# Side-chain swaps in a nanobody against a DUF2750 protein

The site on this DUF2750 domain-containing protein from Alteromonadales poses a problem of mixed chemistry. Aromatic and aliphatic side chains lie among charged and polar groups, spread over helices, strands and loops. A binder must cover nonpolar surface while compensating the polar groups that it takes away from water.

Target sequence: MSELTEKQIAAIDSMSDQVRFDHLLKNIKQQQSVWTLANDSGCLLIDTGEEQCLLLFSHEQLAAYWGAQEHQEFQPLEIQLSVFTEKWLPGMANDGFYLACQPNLQGEAFVESPTEFAASFI

Starting nanobody sequence: EVQLVESGGGLVQPGGSLTLSCAASGFTFDNYVMAWYRQAPGKKRELVAGVDSDGSTDYMDSVKGRFTISRDNAKNSVYLQMNSLRAEDTAVYYCAASFELGKAPRYWGQGTLVTVSS

Predicted starting complex, target first:
């Protein structure tokens, strides 16, 4: 199941950071893929003042809706979960990047290190 | 500061050869897939060749057998040997680094121009 209703999107947006994180993990394990925002020059990274975060979404519609707020030049990018865990997470860990997990429309998110995130898939 | 600096471009006759070089600094080179892209005037930038950290390579069909990509992890460098050059190879060539070949490169160089002309 890859498409969300507007009601489901609103419900996810109203969840706490921790509940959205748990929702993210459940869905990407079932789907075997995760979504971010990117364009032909690279991925969107959000600077929190101390670290840069890659945004993660369980669904294309959530990524698209979030990006449309202030980042219209970026589009949803699907990453297969095996590639994400084998290539992206180790590379991000080495370069000091973090993950902003299933942000709500106010930009709040559970922030997780790539190493801790990878541990969820062992 | 991250830098990817291309060199080796220039004017060459059809059938000739050039070697492009890309020197990388400011990031953990060994963790990235390194790639060459090219962009001719009025065309989309296209992936030419890539080399993963384990030495695995991939090429666009039109350059297979003519171009060879390689990397030297000790020197943080990637190279593109271009043989049997054709007019349609004329483009600005860009070095790029990504976690996955052909998807959302993390770092880009400024480009080096290759012109194949009589």
């Amino acid at each position: 199941m890859s498409e969300l209703t507007e009601k489901q999107i609103a419900a996810i947006d109203s969840m706490s950071d921790q509940v959205r994180f748990d929702h993210l993990l459940k869905n990407i394990k079932q789907q075997q893929s995760v979504w971010t925002l990117a364009n032909d020059s690279g991925c969107l990274l959000i600077d929190t003042g101390e670290e840069q975060c890659l945004l993660l979404f369980s669904h294309e519609q959530l990524a698209a809706y979030w990006g449309a707020q202030e980042h219209q030049e970026f589009q949803p990018l699907e990453i297969q979960l095996s590639v994400f865990t084998e290539k992206w997470l180790p590379g991000m860990a080495n370069d000091g990047f973090y993950l902003a997990c299933q942000p709500n429309l106010q930009g709040e998110a559970f922030v997780e290190s790539p190493t801790e995130f990878a541990a969820s898939f062992i | 500061e991250v830098q990817l600096v291309e060199s080796g471009g220039g004017l060459v006759q059809p059938g000739g050869s050039l070697t492009l070089s890309c020197a990388a600094s400011g990031f953990t080179f060994d963790n990235y897939v390194m790639a060459w892209y090219r962009q001719a005037p009025g065309k989309k930038r296209e992936l030419v060749a890539g080399v993963d950290s384990d030495g695995s390579t991939d090429y666009m069909d039109s350059v297979k057998g003519r171009f060879t990509i390689s990397r030297d992890n000790a020197k943080n460098s990637v190279y593109l040997q271009m043989n049997s050059l054709r007019a349609e190879d004329t483009a600005v060539y860009y070095c790029a680094a990504s976690f996955e070949l052909g998807k959302a490169p993390r770092y880009w160089g400024q480009g080096t121009l290759v012109t194949v002309s009589s």

All structures and outcomes here are computed, and none has been confirmed by experiment. Numbering runs sequentially along each chain, without an antibody scheme. Every swap is made in the binder, and each variant is compared with the working design, the best so far.

## 1. Tyr32→His

Tyr32, in CDR1, rests against target Asp95 and hydrogen-bonds to it. Histidine is predicted to be tolerated, with no real change, so the working design keeps tyrosine. His32 loses the packing but preserves the hydrogen bond, which may be the more important contact.

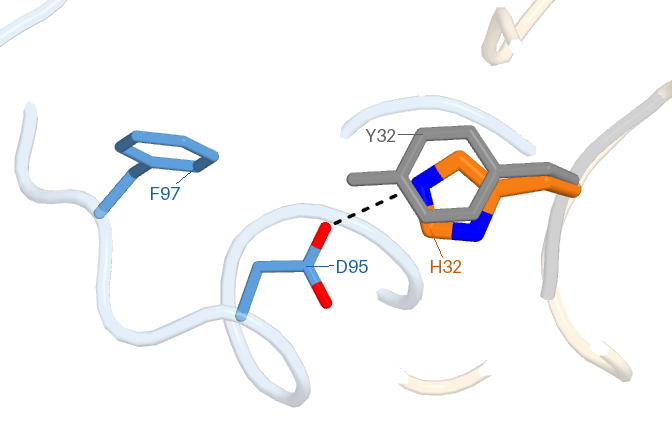
Tyr32→His beside target Asp95 and Phe97, with the old side chain gray, the new one orange and target residues blue. Only one of the repeated predictions is pictured each time, with dashes for its possible hydrogen bonds; only those that persist from model to model count as bonds in the text.

## 2. Gly102→Asp and Lys103→Leu

In CDR3, Gly102 has no steady partner and Lys103 grazes target Glu78. The modelled interface deteriorates, and the variant has no reliable placement. Adding negative charge and removing positive charge near a target glutamate could be unfavorable.

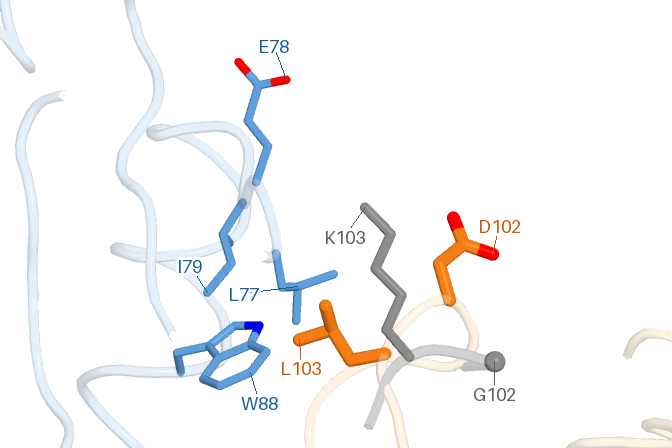
Gly102→Asp and Lys103→Leu, overlaid on the working design's pose, near target Leu77, Glu78 and Trp88.

## 3. Phe99→Leu and Gly102→Leu

Phe99, in CDR3, lies against the target's helical residues Trp88, Gly91 and Met92, while Gly102 makes no lasting contact. The two leucines are predicted to be damaging. Their contacts are uncertain, but losing either the aromatic ring or glycine's flexibility might be responsible.

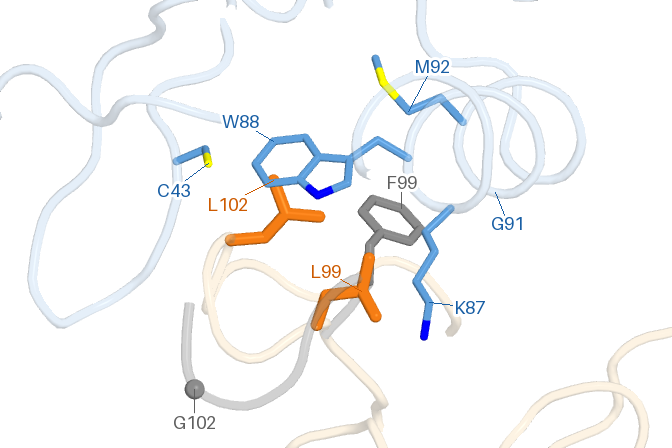
Phe99→Leu and Gly102→Leu with target Trp88, Gly91 and Met92.

## 4. Asn31→Ser

Asn31, in CDR1, only brushes target Gly91 and Asn94. With serine the modelled interface improves, and this variant becomes the working design. Ser31 hydrogen-bonds to target Asn94, probably because the shorter side chain puts its hydroxyl at a suitable distance.

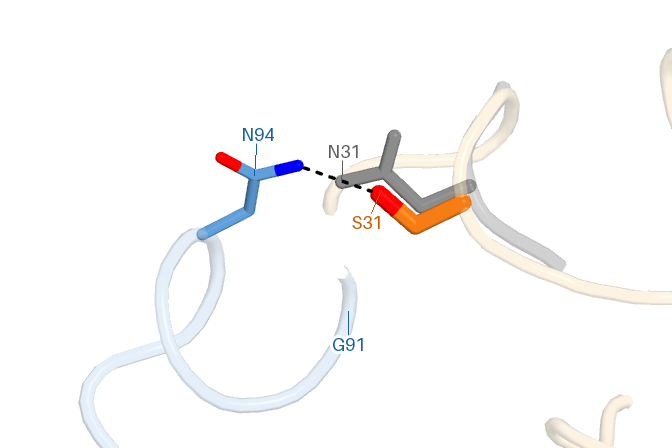
Asn31→Ser beside target Gly91 and Asn94.

## 5. Arg106→Ala and Tyr107→Val

In CDR3, Arg106 leans on target Leu45 and Phe97, and Tyr107 skims target Asp95 and Phe97. The modelled interface deteriorates sharply. No dependable pose emerges, plausibly because the smaller side chains leave that nonpolar patch uncovered.

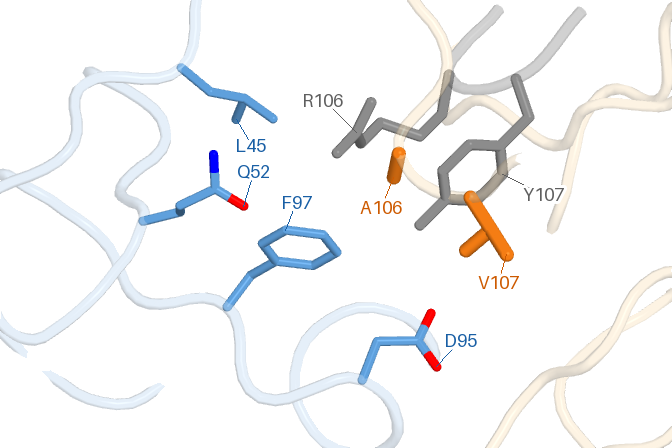
Arg106→Ala and Tyr107→Val with target Leu45, Asp95 and Phe97.

## 6. Phe27→Asn and Thr28→Leu

Phe27, in CDR1, just reaches target Asp95. Its neighbor Thr28 sits against target Asn94 and hydrogen-bonds to Asp95 through both backbone and side chain. The pair of swaps is predicted to be severely damaging, and the binder's position becomes uncertain. Loss of the threonine hydroxyl is one possible cause, though neither swap is tested alone.

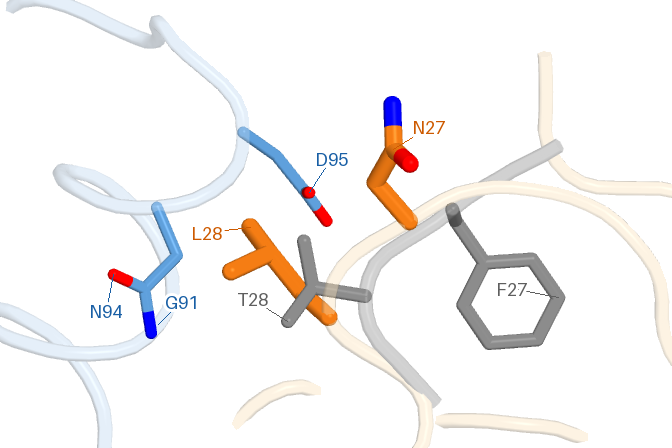
Phe27→Asn and Thr28→Leu, overlaid on the working design's pose, near target Asn94 and Asp95.

## 7. Ser31→Lys and Pro105→Arg

Ser31 hydrogen-bonds to target Asn94, and Pro105, in CDR3, lightly meets the target loop from Asp40 to Gly42. Here the modelled interface deteriorates greatly, leaving no trustworthy geometry. Two long cationic side chains may fit poorly, and removing proline may also loosen CDR3.

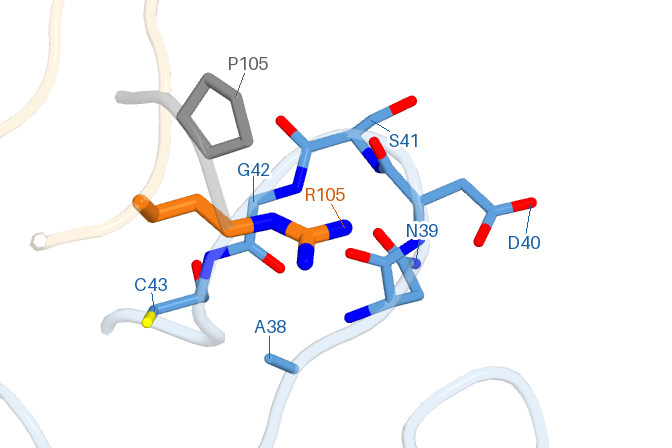
Pro105→Arg, overlaid on the working design's pose, near target Asp40, Ser41 and Gly42.

## 8. Arg106→Lys

Arg106 spans target Leu45 and Phe97. Lysine is predicted to be damaging, so arginine stays. Lys106 carries the same charge but retains only target Phe97, suggesting that arginine's broad, flat guanidinium group serves as a packing surface.

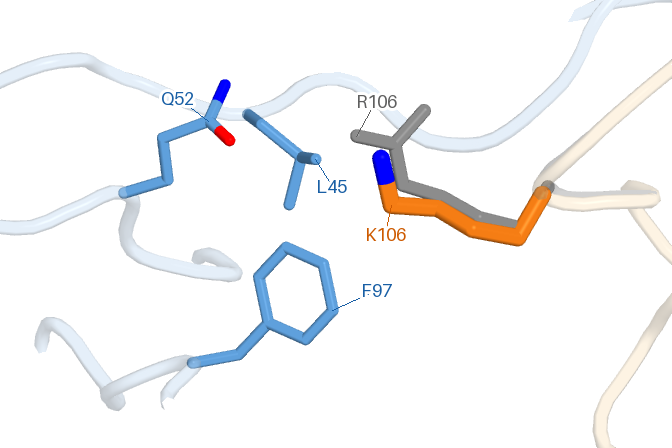
Arg106→Lys with target Leu45, Gln52 and Phe97.

## 9. Tyr32→Trp and Asp52→Phe

Tyr32 hydrogen-bonds to target Asp95, and Asp52, in CDR2, forms a salt bridge with target Lys87. A large deterioration of the modelled interface follows, with no clear docking arrangement. Phenylalanine cannot form the salt bridge and tryptophan may crowd its surroundings, so either could contribute.

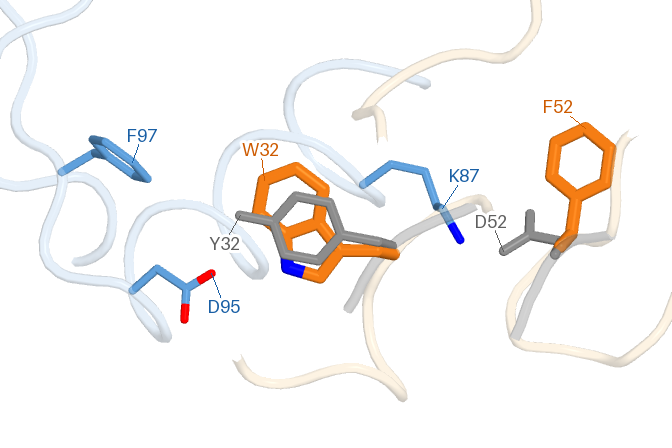
Tyr32→Trp and Asp52→Phe, overlaid on the working design's pose, near target Lys87 and Asp95.

## 10. Phe99→Ile and Ala104→Thr

Phe99 covers target Trp88, Gly91 and Met92, while Ala104, also in CDR3, abuts target Gly42. These swaps are predicted to be highly damaging. The new contacts cannot be assigned, but branching close to the backbone may suit neither position.

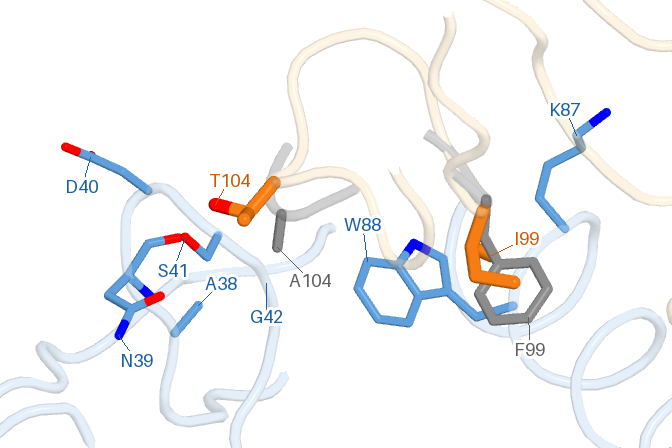
Phe99→Ile and Ala104→Thr, overlaid on the working design's pose, near target Gly42 and Trp88.

## 11. Phe27→Arg and Arg106→Phe

Phe27 has only a glancing contact with target Asp95, and Arg106 lies on target Leu45 and Phe97. The combination is predicted to be advantageous, and both swaps enter the working design.

Arg27 forms a salt bridge with target Asp95 and a hydrogen bond to the backbone of target Asn94. Phe106 nestles among target Cys43, Leu45, Trp88 and Phe97. Binder Lys103, Ala104 and Tyr107 gain contacts with target Trp88, Cys43 and Asp95, respectively, while binder Thr28 loses its hold on target Asn94 and Asp95. Aromatic packing, charge pairing or both could explain the gain.

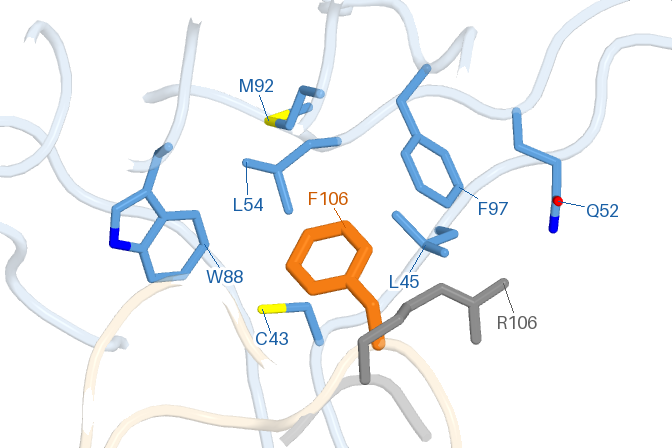
Arg106→Phe among target Cys43, Leu45, Trp88 and Phe97.

## 12. Phe99→Ser and Glu100→Leu

Phe99 sits on the target helix, and Glu100 contacts target Val83 and Trp88, hydrogen-bonding to the latter. The modelled interface deteriorates markedly, and no pose is convincing. Removing a ring and a hydrogen-bond acceptor together probably undermines the grip around target Trp88.

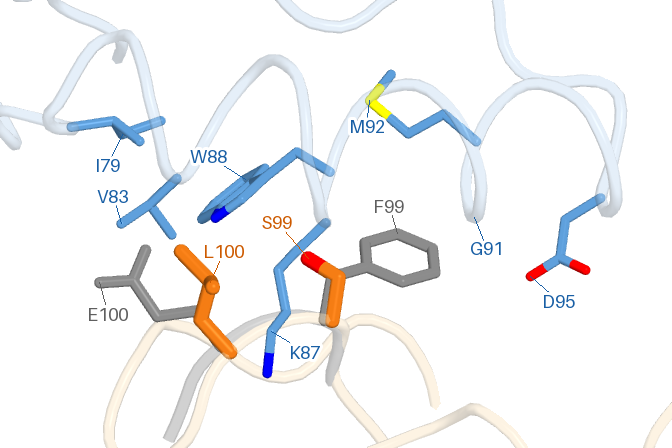
Phe99→Ser and Glu100→Leu, overlaid on the working design's pose, near target Val83, Trp88 and Met92.

## 13. Phe106→Gly

Phe106 touches target Cys43, Leu45, Trp88 and Phe97. Glycine is predicted to be very damaging. It makes no steady contact, and binder Arg27, Lys103 and Ala104 also lose interactions, implying that the ring both fills this patch and helps seat the loops.

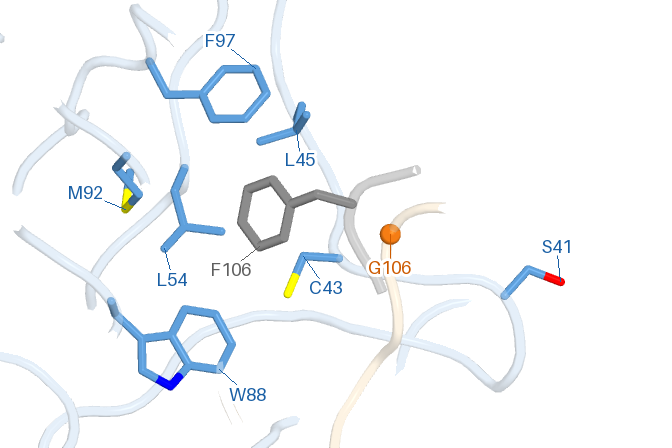
Phe106→Gly with target Cys43, Leu45, Trp88 and Phe97.

## 14. Phe99→Glu

The Phe99 ring presses against target Trp88, Gly91 and Met92. With glutamate the modelled interface deteriorates steeply, and the binder cannot be placed reliably. Burying a carboxylate against this largely nonpolar surface is likely to be costly.

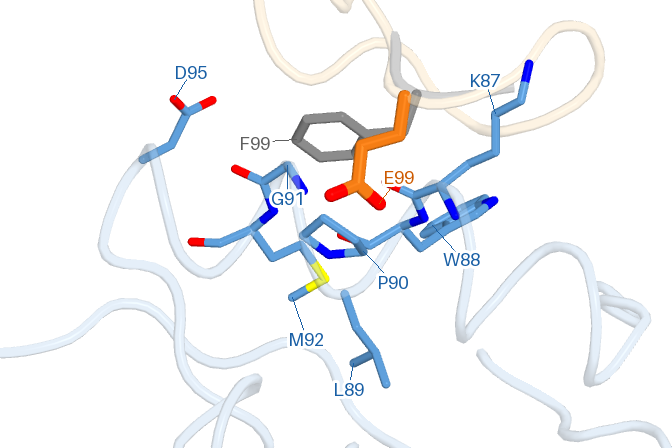
Phe99→Glu, overlaid on the working design's pose, near target Trp88, Gly91 and Met92.

## 15. Phe106→Ile

Phe106 bridges target Cys43, Leu45, Trp88 and Phe97. This swap is predicted to be strongly damaging. Ile106 reaches only target Cys43 and Phe97, and binder Lys103 slips off target Trp88. Hydrophobicity alone appears insufficient without the ring's breadth.

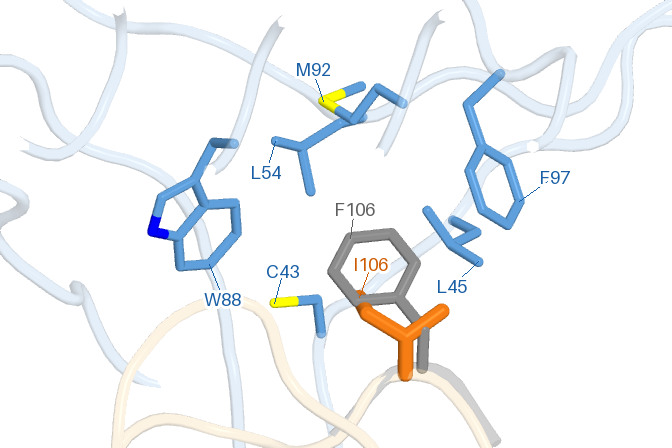
Phe106→Ile with target Cys43, Leu45, Trp88 and Phe97.

## 16. Arg27→Val and Ala104→Gly

Arg27 pairs with target Asp95 and bonds to the backbone of target Asn94, while Ala104 rests on target Gly42 and Cys43. The modelled interface improves greatly, and both swaps join the working design.

Val27 merely grazes target Asp95, and Gly104 only brushes target Gly42, Cys43 and Leu77. Binder Thr28 regains its packing against target Asn94 and its hydrogen bonds to Asp95, although binder Lys103 leaves target Trp88 and binder Tyr107 loses its bond to target Asp95. Smaller residues may let the loops settle better, but the contacts do not fully explain so large a gain, and neither swap is isolated.

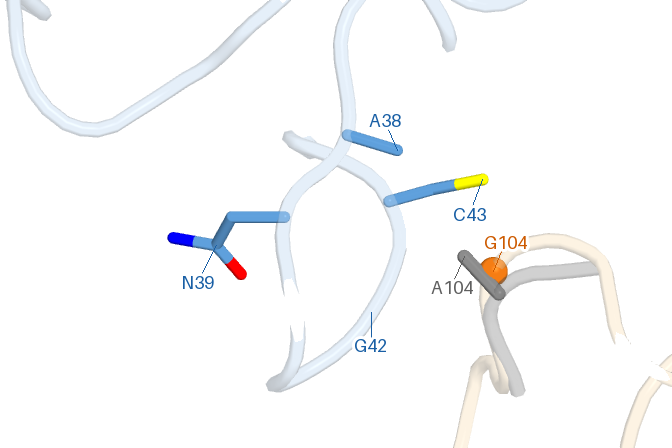
Ala104→Gly beside target Ala38, Asn39, Gly42 and Cys43.

## 17. Phe99→Leu and Phe106→Leu

Both rings contact target Trp88 and Met92. Phe99 also meets target Gly91, and Phe106 meets target Cys43, Leu45 and Phe97. The modelled interface deteriorates substantially, so the phenylalanines remain. Leu99 loses target Met92, and Leu106 keeps only target Cys43 and Phe97. Leucine seems too small to cover the same surface.

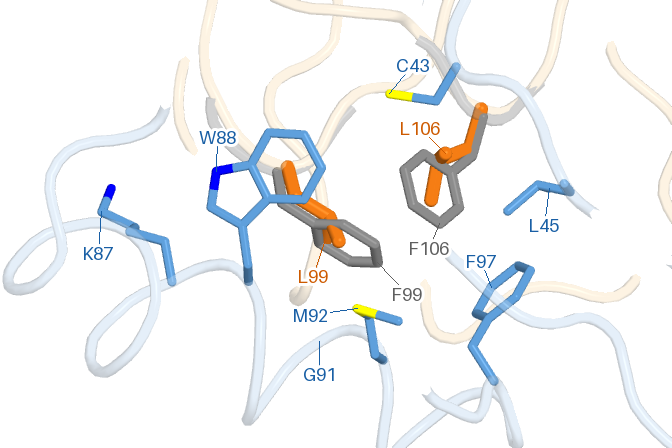
Phe99→Leu and Phe106→Leu with target Cys43, Leu45, Trp88, Met92 and Phe97.

## What the predictions favor

The best design is variant 16, which differs from the start by Phe27→Val, Asn31→Ser, Ala104→Gly and Arg106→Phe. Its modelled interface is much improved over the start and is predicted with confidence.

Final nanobody sequence: EVQLVESGGGLVQPGGSLTLSCAASGVTFDSYVMAWYRQAPGKKRELVAGVDSDGSTDYMDSVKGRFTISRDNAKNSVYLQMNSLRAEDTAVYYCAASFELGKGPFYWGQGTLVTVSS

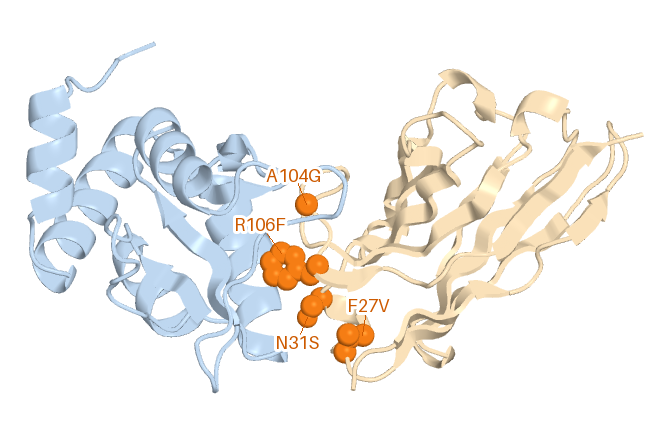
The final complex, with the target pale blue, the binder pale orange and side chains that differ from the start as orange spheres.

The predictions favor an aromatic core in CDR3, with Phe99 against target Trp88, Gly91 and Met92, and Phe106 among target Cys43, Leu45, Trp88, Met92 and Phe97. Single swaps argue for a broad, flat side chain at binder position 106 and against an acid at 99.

Around this core, the favored design places matched polar groups. Binder Ser31 hydrogen-bonds to target Asn94, and binder Thr28 and Tyr32 to target Asp95, with histidine tolerated at 32. Binder Asp52 pairs with target Lys87, and binder Glu100 bonds to target Trp88, although these two and Thr28 are tested only in paired swaps. Binder Lys103, Pro105 and framework Trp108 add hydrogen bonds to the target backbone at Glu78, Cys43 and Ser41, respectively.

The predictions also favor valine at binder position 27 together with glycine at 104. They disfavor trading the core rings for smaller or charged side chains, and replacing the surrounding polar partners with bulky or nonpolar ones.